# What does a binder need to sit on this ADP-ribosylglycohydrolase family protein?

The feature that stands out at this site is a tryptophan on a target helix, a broad aromatic surface with a second tryptophan close by. Around it are greasy side chains, a glutamate, and a loop carrying two neighboring histidines. The target is an ADP-ribosylglycohydrolase family protein from Sphingobacteriales; enzymes of this family typically remove ADP-ribose from their substrates.

Target: MTFKLGDFFPKKTVDEPFLGLNDPRWEELEGGYRGVCYDASKALKRLEAACNVYQTQEIYLELWVELHHQGDVGIASYYAVPHMVRIAKENGIIDWNVLGLVSLIEIQRHKDNPTIPKALYTTYQNTLSELSGIAASILSENWDLSTASAALTAIAIAKGHIKLGNAIQNLDSEDQIDEFLDQY

Starting binder: MEREEERERDKELLREVLEEAEERGGGNPTAEELIEILDELMDDYSEFDSDDFRFVAKIIRRVF

Here is the predicted structure of the unmutated complex.
């Protein structure tokens, strides 16, 4: 166990418009597990280096586990959003993972979760608006239900319809769709 | 501390599901196969609760 001086003092809030992947402050940020630090920069660097969708699967598995937990998201989650979208655009490896996870983080930000750092807000919102273009880039592919749910959610988020996105995100299985339709 | 233990349980449960799937099929499991394995493991492990199962099941459905 490494002892650090910061363990004795309150942490200063990270409030930057962008947190480069080599910034050591990533290790001080929390993801979905309250009180647990998670350095997302390492997984994001691996995602940046991926050459195909199969290489991204294990990396997204880590990000899905660490950046969100049972409705909770954290400052690490918010700073990861611009990177996940940037990387998907740069390497062209796009599937439902980036669409679903970024959307989930934004949806949960509106619930009982930490406030997004002030300096990050504009970059983050601009990033969200790009989700519709990312969803459009896979329109020619066949979509299973999970992909359709994630892509439609992301479009709703990109257009500022957070409640609609939340509703669509929860309609990601036949059983959940049937349950919803039974209300009529 | 409690959250850190919860994180380790979630990661361990997911790892065990993936390892069992590899032993059974040798690669490329479906979400349905992984959920079946998860259900079997939940019955056998007293240290995991329904919240652990529900979270890990959601991850499996999202990734696979």
């Amino acid at each position: 166990m490494t002892f650090k001086l910061g363990d004795f003092f309150p942490k200063k809030t990270v409030d930057e418009p962008f947190l480069g992947l080599n910034d050591p402050r990533w290790e001080e940020l929390e993801g979905g597990y309250r009180g647990v630090c998670y350095d997302a920069s390492k997984a994001l660097k691996r995602l940046e280096a991926a050459c195909n969708v199969y290489q991204t699967q294990e990396i997204y598995l880590e990000l899905w586990v660490e950046l969100h937990h049972q409705g909770d998201v954290g400052i690490a989650s918010y700073y990861a959003v611009p990177h996940m979208v940037r990387i998907a655009k740069e390497n062209g490896i796009i599937d439902w993972n980036v669409l679903g996870l970024v959307s989930l983080i934004e949806i949960q930000r509106h619930k009982d979760n930490p406030t997004i750092p002030k300096a990050l807000y504009t970059t983050y919102q601009n990033t969200l608006s790009e989700l519709s273009g990312i969803a459009a880039s896979i329109l020619s592919e066949n979509w299973d239900l999970s992909t359709a749910s994630a892509a439609l959610t992301a479009i709703a988020i990109a257009k500022g319809h957070i409640k609609l996105g939340n509703a669509i995100q929860n309609l990601d299985s036949e059983d959940q769709i049937d349950e919803f339709l039974d209300q009529y | 501390m409690e959250r850190e233990e919860e994180r380790e349980r979630d990661k361990e449960l997911l790892r065990e599901v993936l390892e069992e799937a590899e032993e059974r099929g040798g690669g490329n499991p479906t979400a349905e196969e992984l959920i079946e394995i998860l259900d079997e493991l939940m019955d056998d492990y007293s240290e995991f609760d329904s919240d652990d199962f529900r979270f890990v099941a959601k991850i499996i459905r999202r990734v696979f």

That standout tryptophan is W64, and its partner is W96. The binder is a small three-helix protein that meets the target with helices 1 and 3. Every structure and every binding outcome here is computed, not measured.

All mutations below are in the binder. Each step is compared with the current lead, which at first is the starting design.

## Helix 1 along Y33, V36 and L61

Step 1 is R7Y. On helix 1, R7 lies against the target's Y33, V36 and E66, and forms a salt bridge with E66. With tyrosine there, the binder is less likely to bind, by the model, so the lead stays put. No reliable placement emerges for Y7, so its contacts can't be read. A likely reason is charge: tyrosine has no positive charge to pair with E66.

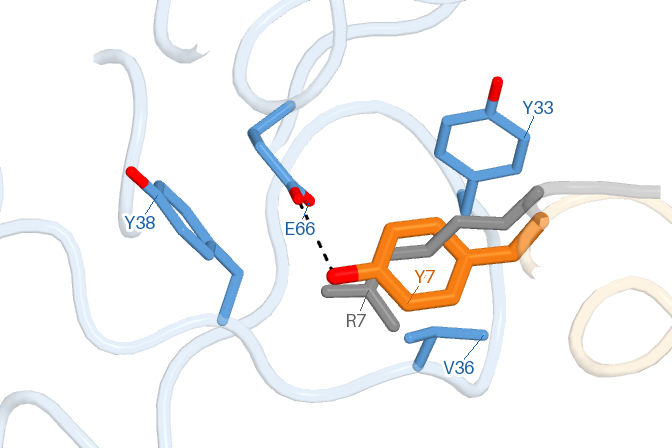
R7Y in close-up, with the old arginine in gray, the new tyrosine in orange and target residues Y33, V36, Y38 and E66 in blue. Dashes in these pictures mark polar contacts in a single prediction; the description keeps to bonds found in a majority of the models.

Step 2 is D10P, one turn further along. D10 hydrogen-bonds to the target's Y33 and H69. Predicted affinity decreases sharply, and the mutation is dropped. The model finds no trustworthy pose for the variant. Proline can't replace aspartate's hydrogen bonds and tends to disrupt a helix; this swap can't say which matters more.

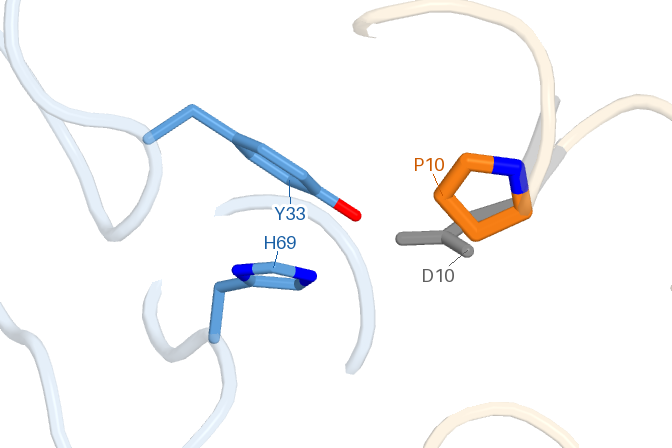
D10P laid onto the earlier design's pose, with target residues Y33 and H69.

Step 3, L14K, moves to a greasy contact: L14 rests on the target's L61. The lysine version is expected to be a much weaker binder, and leucine stays. Again the variant has no dependable pose. Placing a charge where leucine met leucine probably costs more than it returns.

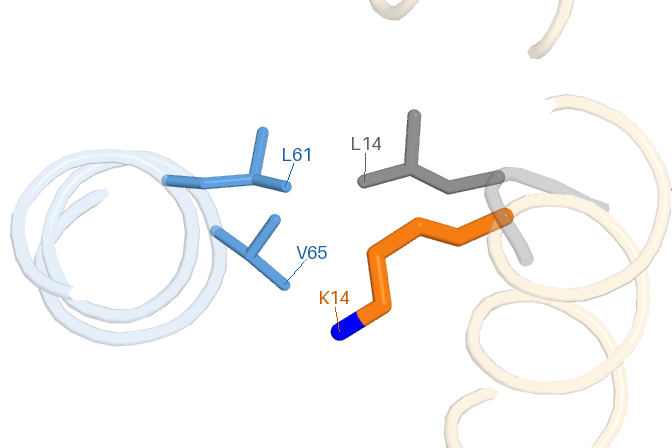
L14K laid onto the earlier design's pose, with target residues L61 and V65.

Step 4 is E4Y, near the start of helix 1, where E4 only grazes the target's V36. Predicted binding is essentially unchanged, so the current lead still has E4. Y4 does settle against V36, and elsewhere the binder's V63 picks up Q57 while its F64 reaches L61. Those extra contacts bring no predicted benefit, and the contact picture doesn't explain why.

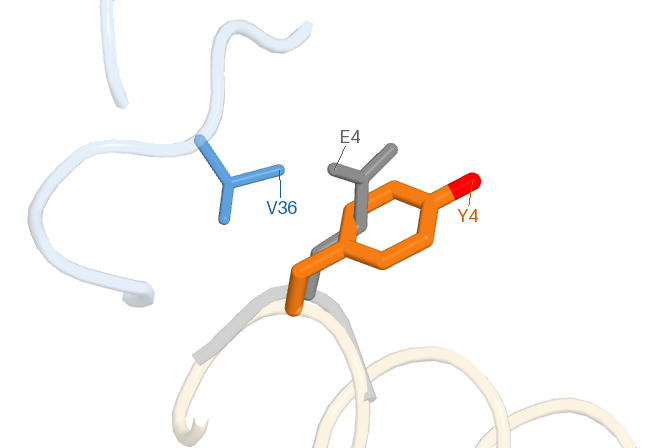
E4Y in close-up, with target residue V36.

## Helix 3 over W64, and helix 1 again

Step 5 is K58W, on helix 3. K58 has no lasting contact with the target, although W64 is nearby. The mutation is predicted to strengthen binding by a large margin, and K58W joins the current lead. W58 lies against the target's W64, H68 and L104, while the binder's R62 gives up its contact with W96. The likely gain is a large aromatic surface meeting another one, where lysine made no steady contact.

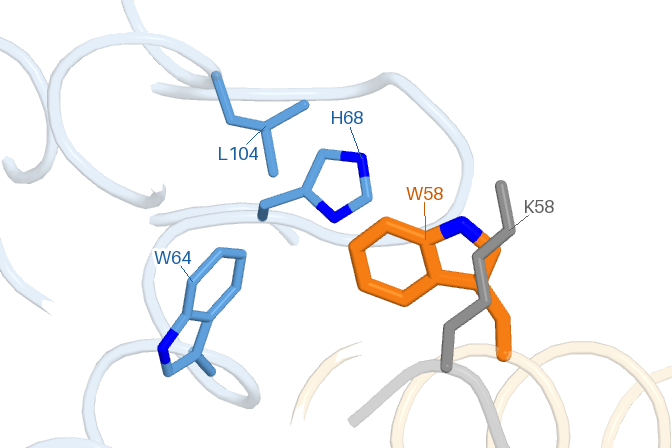
K58W in close-up, with target residues W64, H68 and L104.

Step 6 puts D10P into this new background. Here D10 hydrogen-bonds to the target's Y33. Predicted binding is far weaker once more, and D10 remains. The model still can't place the variant with confidence. The new tryptophan evidently doesn't make up for proline at this position, which fits the earlier inference about lost hydrogen bonds and a disturbed helix.

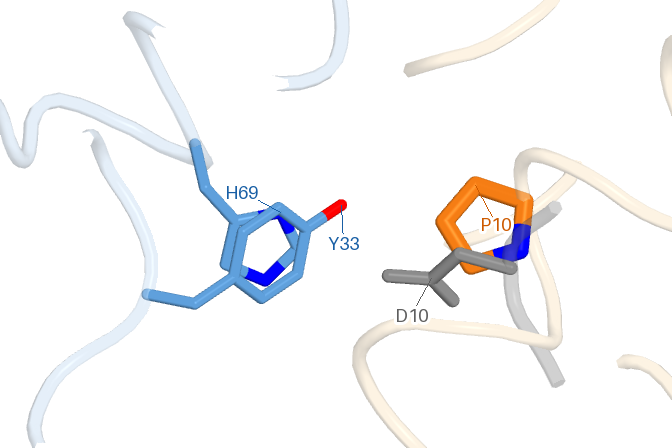
D10P in close-up in the design carrying W58, with target residues Y33 and H69.

Step 7 is R62K, one turn after W58. R62 lies against the target's W64. With lysine, the design is more likely to bind, by the model, and R62K is carried forward alongside K58W. K62 keeps W64, forms a salt bridge with D172, and hydrogen-bonds to W96 through its own backbone; the binder's V63 lets go of W96. Both residues are positively charged, so charge alone isn't the answer. The salt bridge seen only with lysine is a plausible contributor.

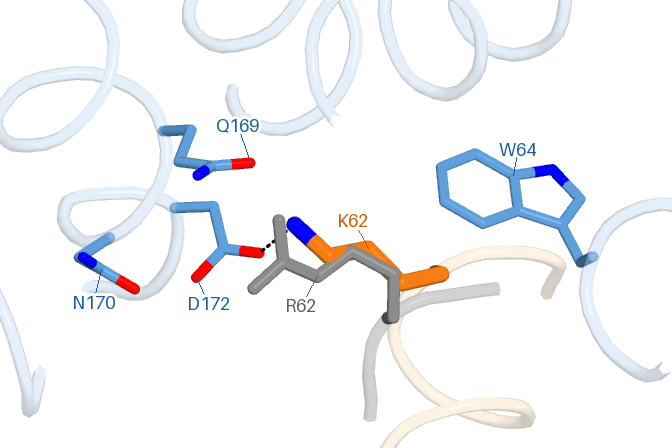
R62K in close-up, with target residues W64, Q169, N170 and D172.

Step 8 is L14D, which tests the opposite charge at the position that rests on the target's L61. Predicted affinity decreases steeply, so L14 survives again. As with lysine, no pose can be trusted. Since a positive and a negative side chain both fail here in the predictions, the simplest reading is that this spot wants a greasy residue, whatever the sign of the charge.

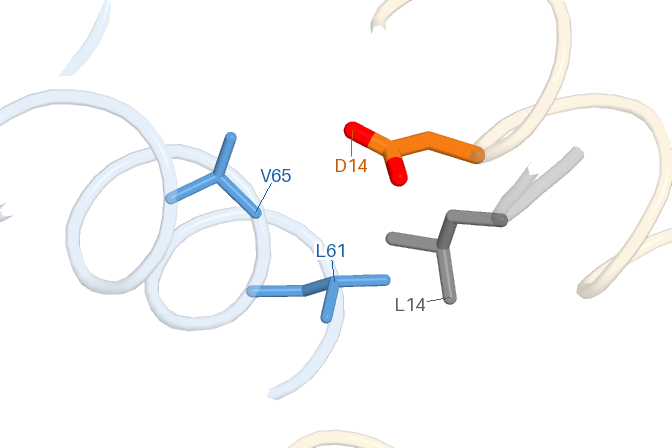
L14D laid onto the earlier design's pose, with target residues L61 and V65.

## The E66 contact and the histidine loop

Step 9 is R7M. The arginine still touches the target's Y33, V36 and E66, with its salt bridge to E66 intact. Methionine is expected to be a weaker binder, and the lead doesn't change. This time the contacts are readable: M7 keeps Y33 and V36 but loses E66. That supports the idea from R7Y that the positive charge matters, because methionine is greasy and flexible yet uncharged.

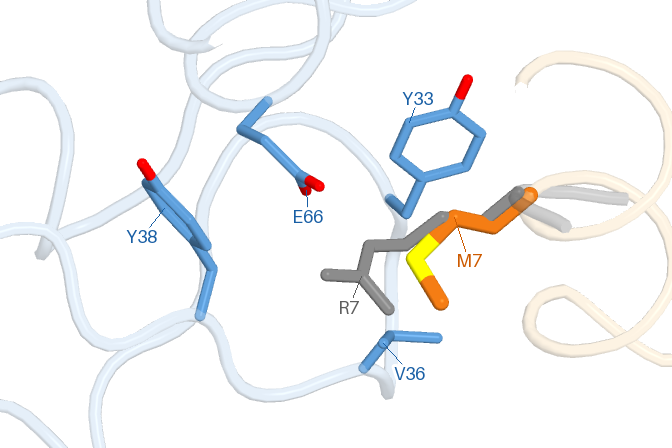
R7M in close-up, with target residues Y33, V36, Y38 and E66.

Step 10, F55Y, adds a single hydroxyl on helix 3, where F55 lies against the target's V65, H69 and Q70. Predicted binding is weaker, so phenylalanine stays. Y55 gains a hydrogen bond to the backbone of H68 and holds on to H69 and Q70, but V65 drops out. Perhaps the more polar ring suits this partly greasy pocket less well, and the new hydrogen bond doesn't repay the cost.

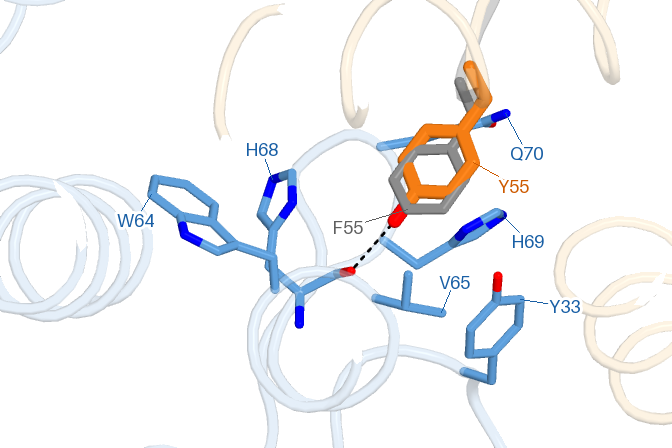
F55Y in close-up, with target residues Y33, W64, V65, H68, H69 and Q70.

Step 11 is R61N, at a helix 3 position that barely reaches the target's S146. The model sees no real difference, and R61 is kept. N61 has no lasting contact. Elsewhere, the backbone of the binder's V63 gains a hydrogen bond to Q57, and R7 no longer lies against E66. With so little contact at position 61 to begin with, a flat result is unsurprising.

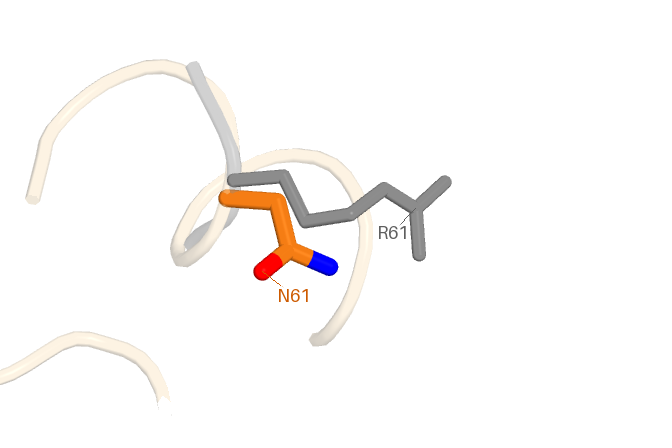
R61N in close-up, with no target residue close enough to be drawn.

Step 12 is E6Q, on helix 1, where E6 both hydrogen-bonds to and lies against the target's H69. Predicted affinity holds level, and the current lead keeps E6. Q6 merely skims Y33 and H69. Glutamine is similar in size but neutral, so the charge at this position seems to matter little, even though the visible contacts thin out.

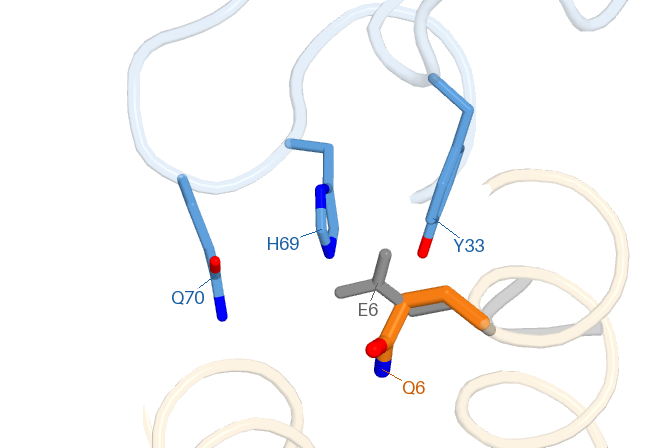
E6Q in close-up, with target residues Y33, H69 and Q70.

Step 13 is K11Y. K11 forms a salt bridge with the target's E66. Tyrosine is predicted to bind about as well, so nothing is carried forward. Y11 lies against V65 and E66 and hydrogen-bonds to E66. A reasonable inference is that the aromatic contact and hydrogen bond offset the lost salt bridge, something Y7 did not manage at position 7.

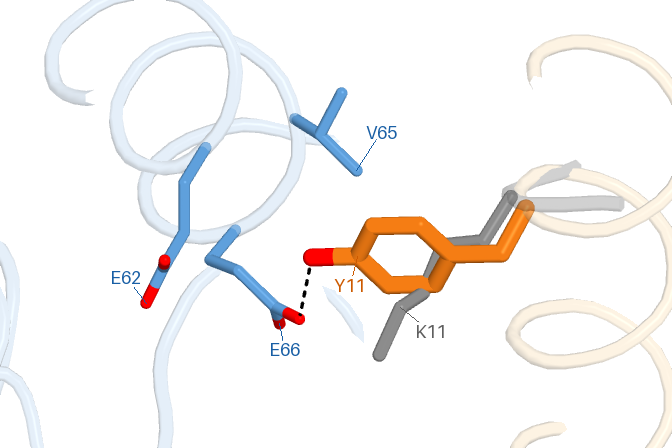
K11Y in close-up, with target residues E62, V65 and E66.

## From the N-terminus to helix 3

Step 14 is M1S, in the loose segment before helix 1, where M1 has no steady contact with the target. Predicted binding is stronger, and M1S joins K58W and R62K in the current lead. S1 itself only brushes V36. The binder's R3 now lies against Y33 and V36, and the K62 side chain hydrogen-bonds to the backbone of Q169. Why a serine here should lead to those changes isn't clear from the contacts.

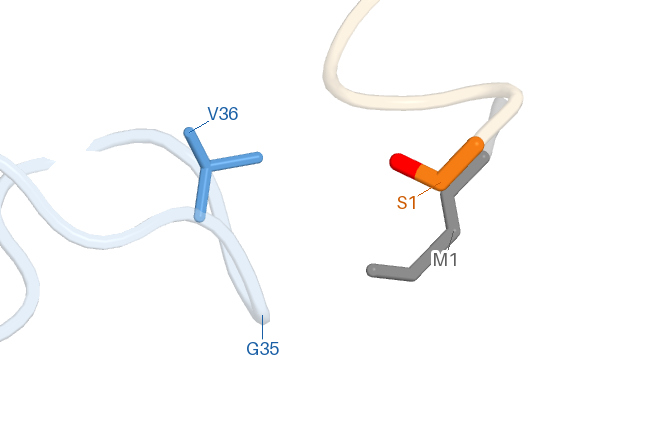
M1S in close-up, with target residues G35 and V36.

Step 15 returns to E6Q in the updated lead, where E6 again hydrogen-bonds to and rests on the target's H69. The prediction barely moves, and E6 stays. Q6 keeps its packing against H69 but not the hydrogen bond. Two others vanish as well: from the D51 backbone to Q70, and from K62 to the backbone of Q169. The contacts don't explain how the design absorbs all this.

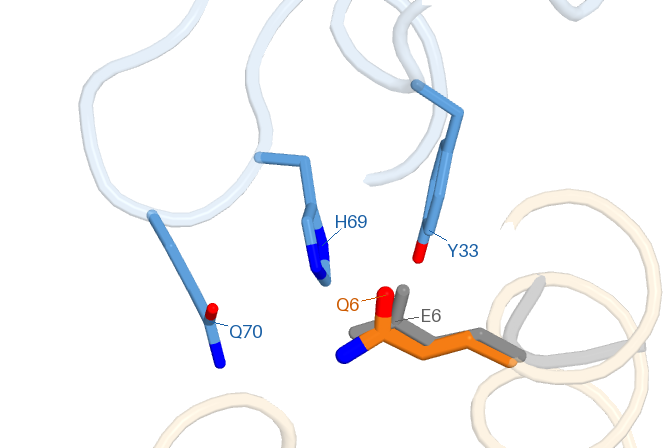
E6Q in close-up in the design carrying S1, with target residues Y33, H69 and Q70.

Step 16 is R61E, a charge reversal at a position that now has no steady target contact. Predicted binding is about equal, so R61 remains. E61 just grazes S146, and K62 loses its hydrogen bond to the backbone of Q169. Like asparagine before it, glutamate probably changes little because this side chain sits at the margin.

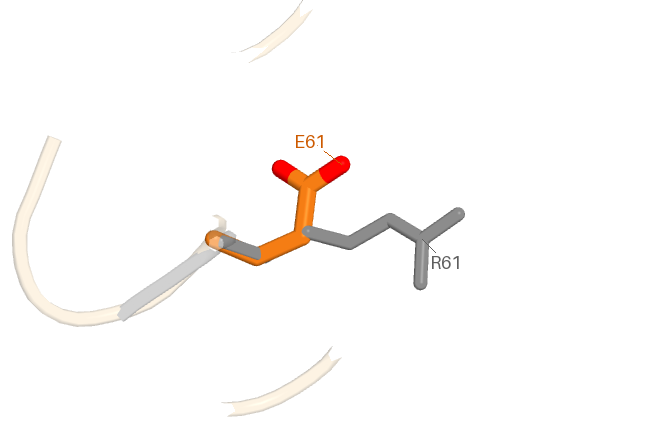
R61E in close-up, with no target residue close enough to be drawn.

Step 17 is E32D, on helix 2, where E32 doesn't touch the target. The outcome is a tie by the model, and the lead is unchanged. D32 makes no contact either. The swap keeps the negative charge and shortens the side chain, away from the interface, so there is little reason to expect an effect.

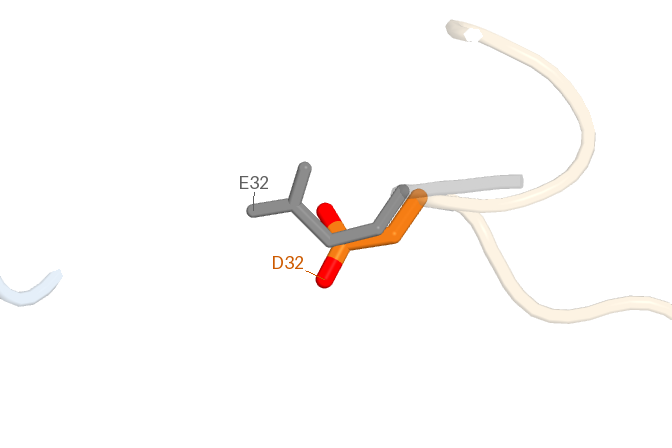
E32D in close-up, with no target residue close enough to be drawn.

Step 18 is W58L, which keeps a greasy side chain but removes the aromatic rings that rest on the target's W64, H68 and L104. The leucine variant is less likely to bind, by the model, and W58 stays. L58 only skims H68, though the binder's F55 moves into contact with that histidine. Leucine is probably too small, and lacks the aromatic face, to cover what tryptophan covers.

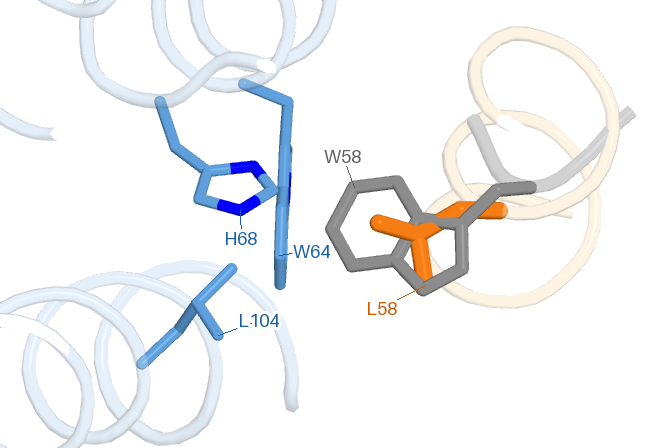
W58L in close-up, with target residues W64, H68 and L104.

The best design overall is therefore the start plus K58W + R62K + M1S, with much stronger predicted binding than the starting design and a confidently modelled interface.

Final binder: SEREEERERDKELLREVLEEAEERGGGNPTAEELIEILDELMDDYSEFDSDDFRFVAWIIRKVF

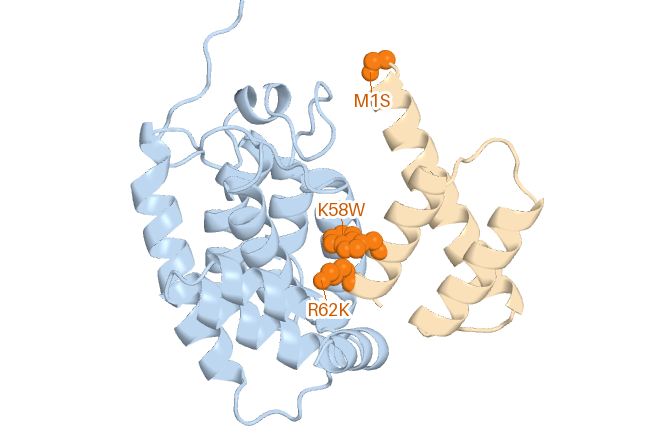
The whole final complex, with the target in pale blue, the binder in pale orange and the side chains that differ from the start as orange spheres.

## What this target wants from a binder

On helix 3, the predictions favor a large aromatic at position 58 to cover W64, H68 and L104; tryptophan beats both lysine and leucine there. They favor phenylalanine over tyrosine at 55, and lysine over arginine at 62, where it can reach D172.

On helix 1, they favor a greasy residue at 14 against L61, and arginine at 7, touching Y33 and V36 while pairing with E66. Aspartate suits position 10, near Y33 and H69, though only proline was tried against it.

Positions 4, 6, 11, 32 and 61 look tolerant of the swaps tested. Serine at position 1 is favored over methionine, for reasons that remain unclear. I59 and V63 also touch the tryptophan region, but neither was varied.

What to avoid, on these predictions: a charge at 14, proline at 10, and loss of the positive charge at 7. Extra contacts alone are a poor guide, as E4Y shows.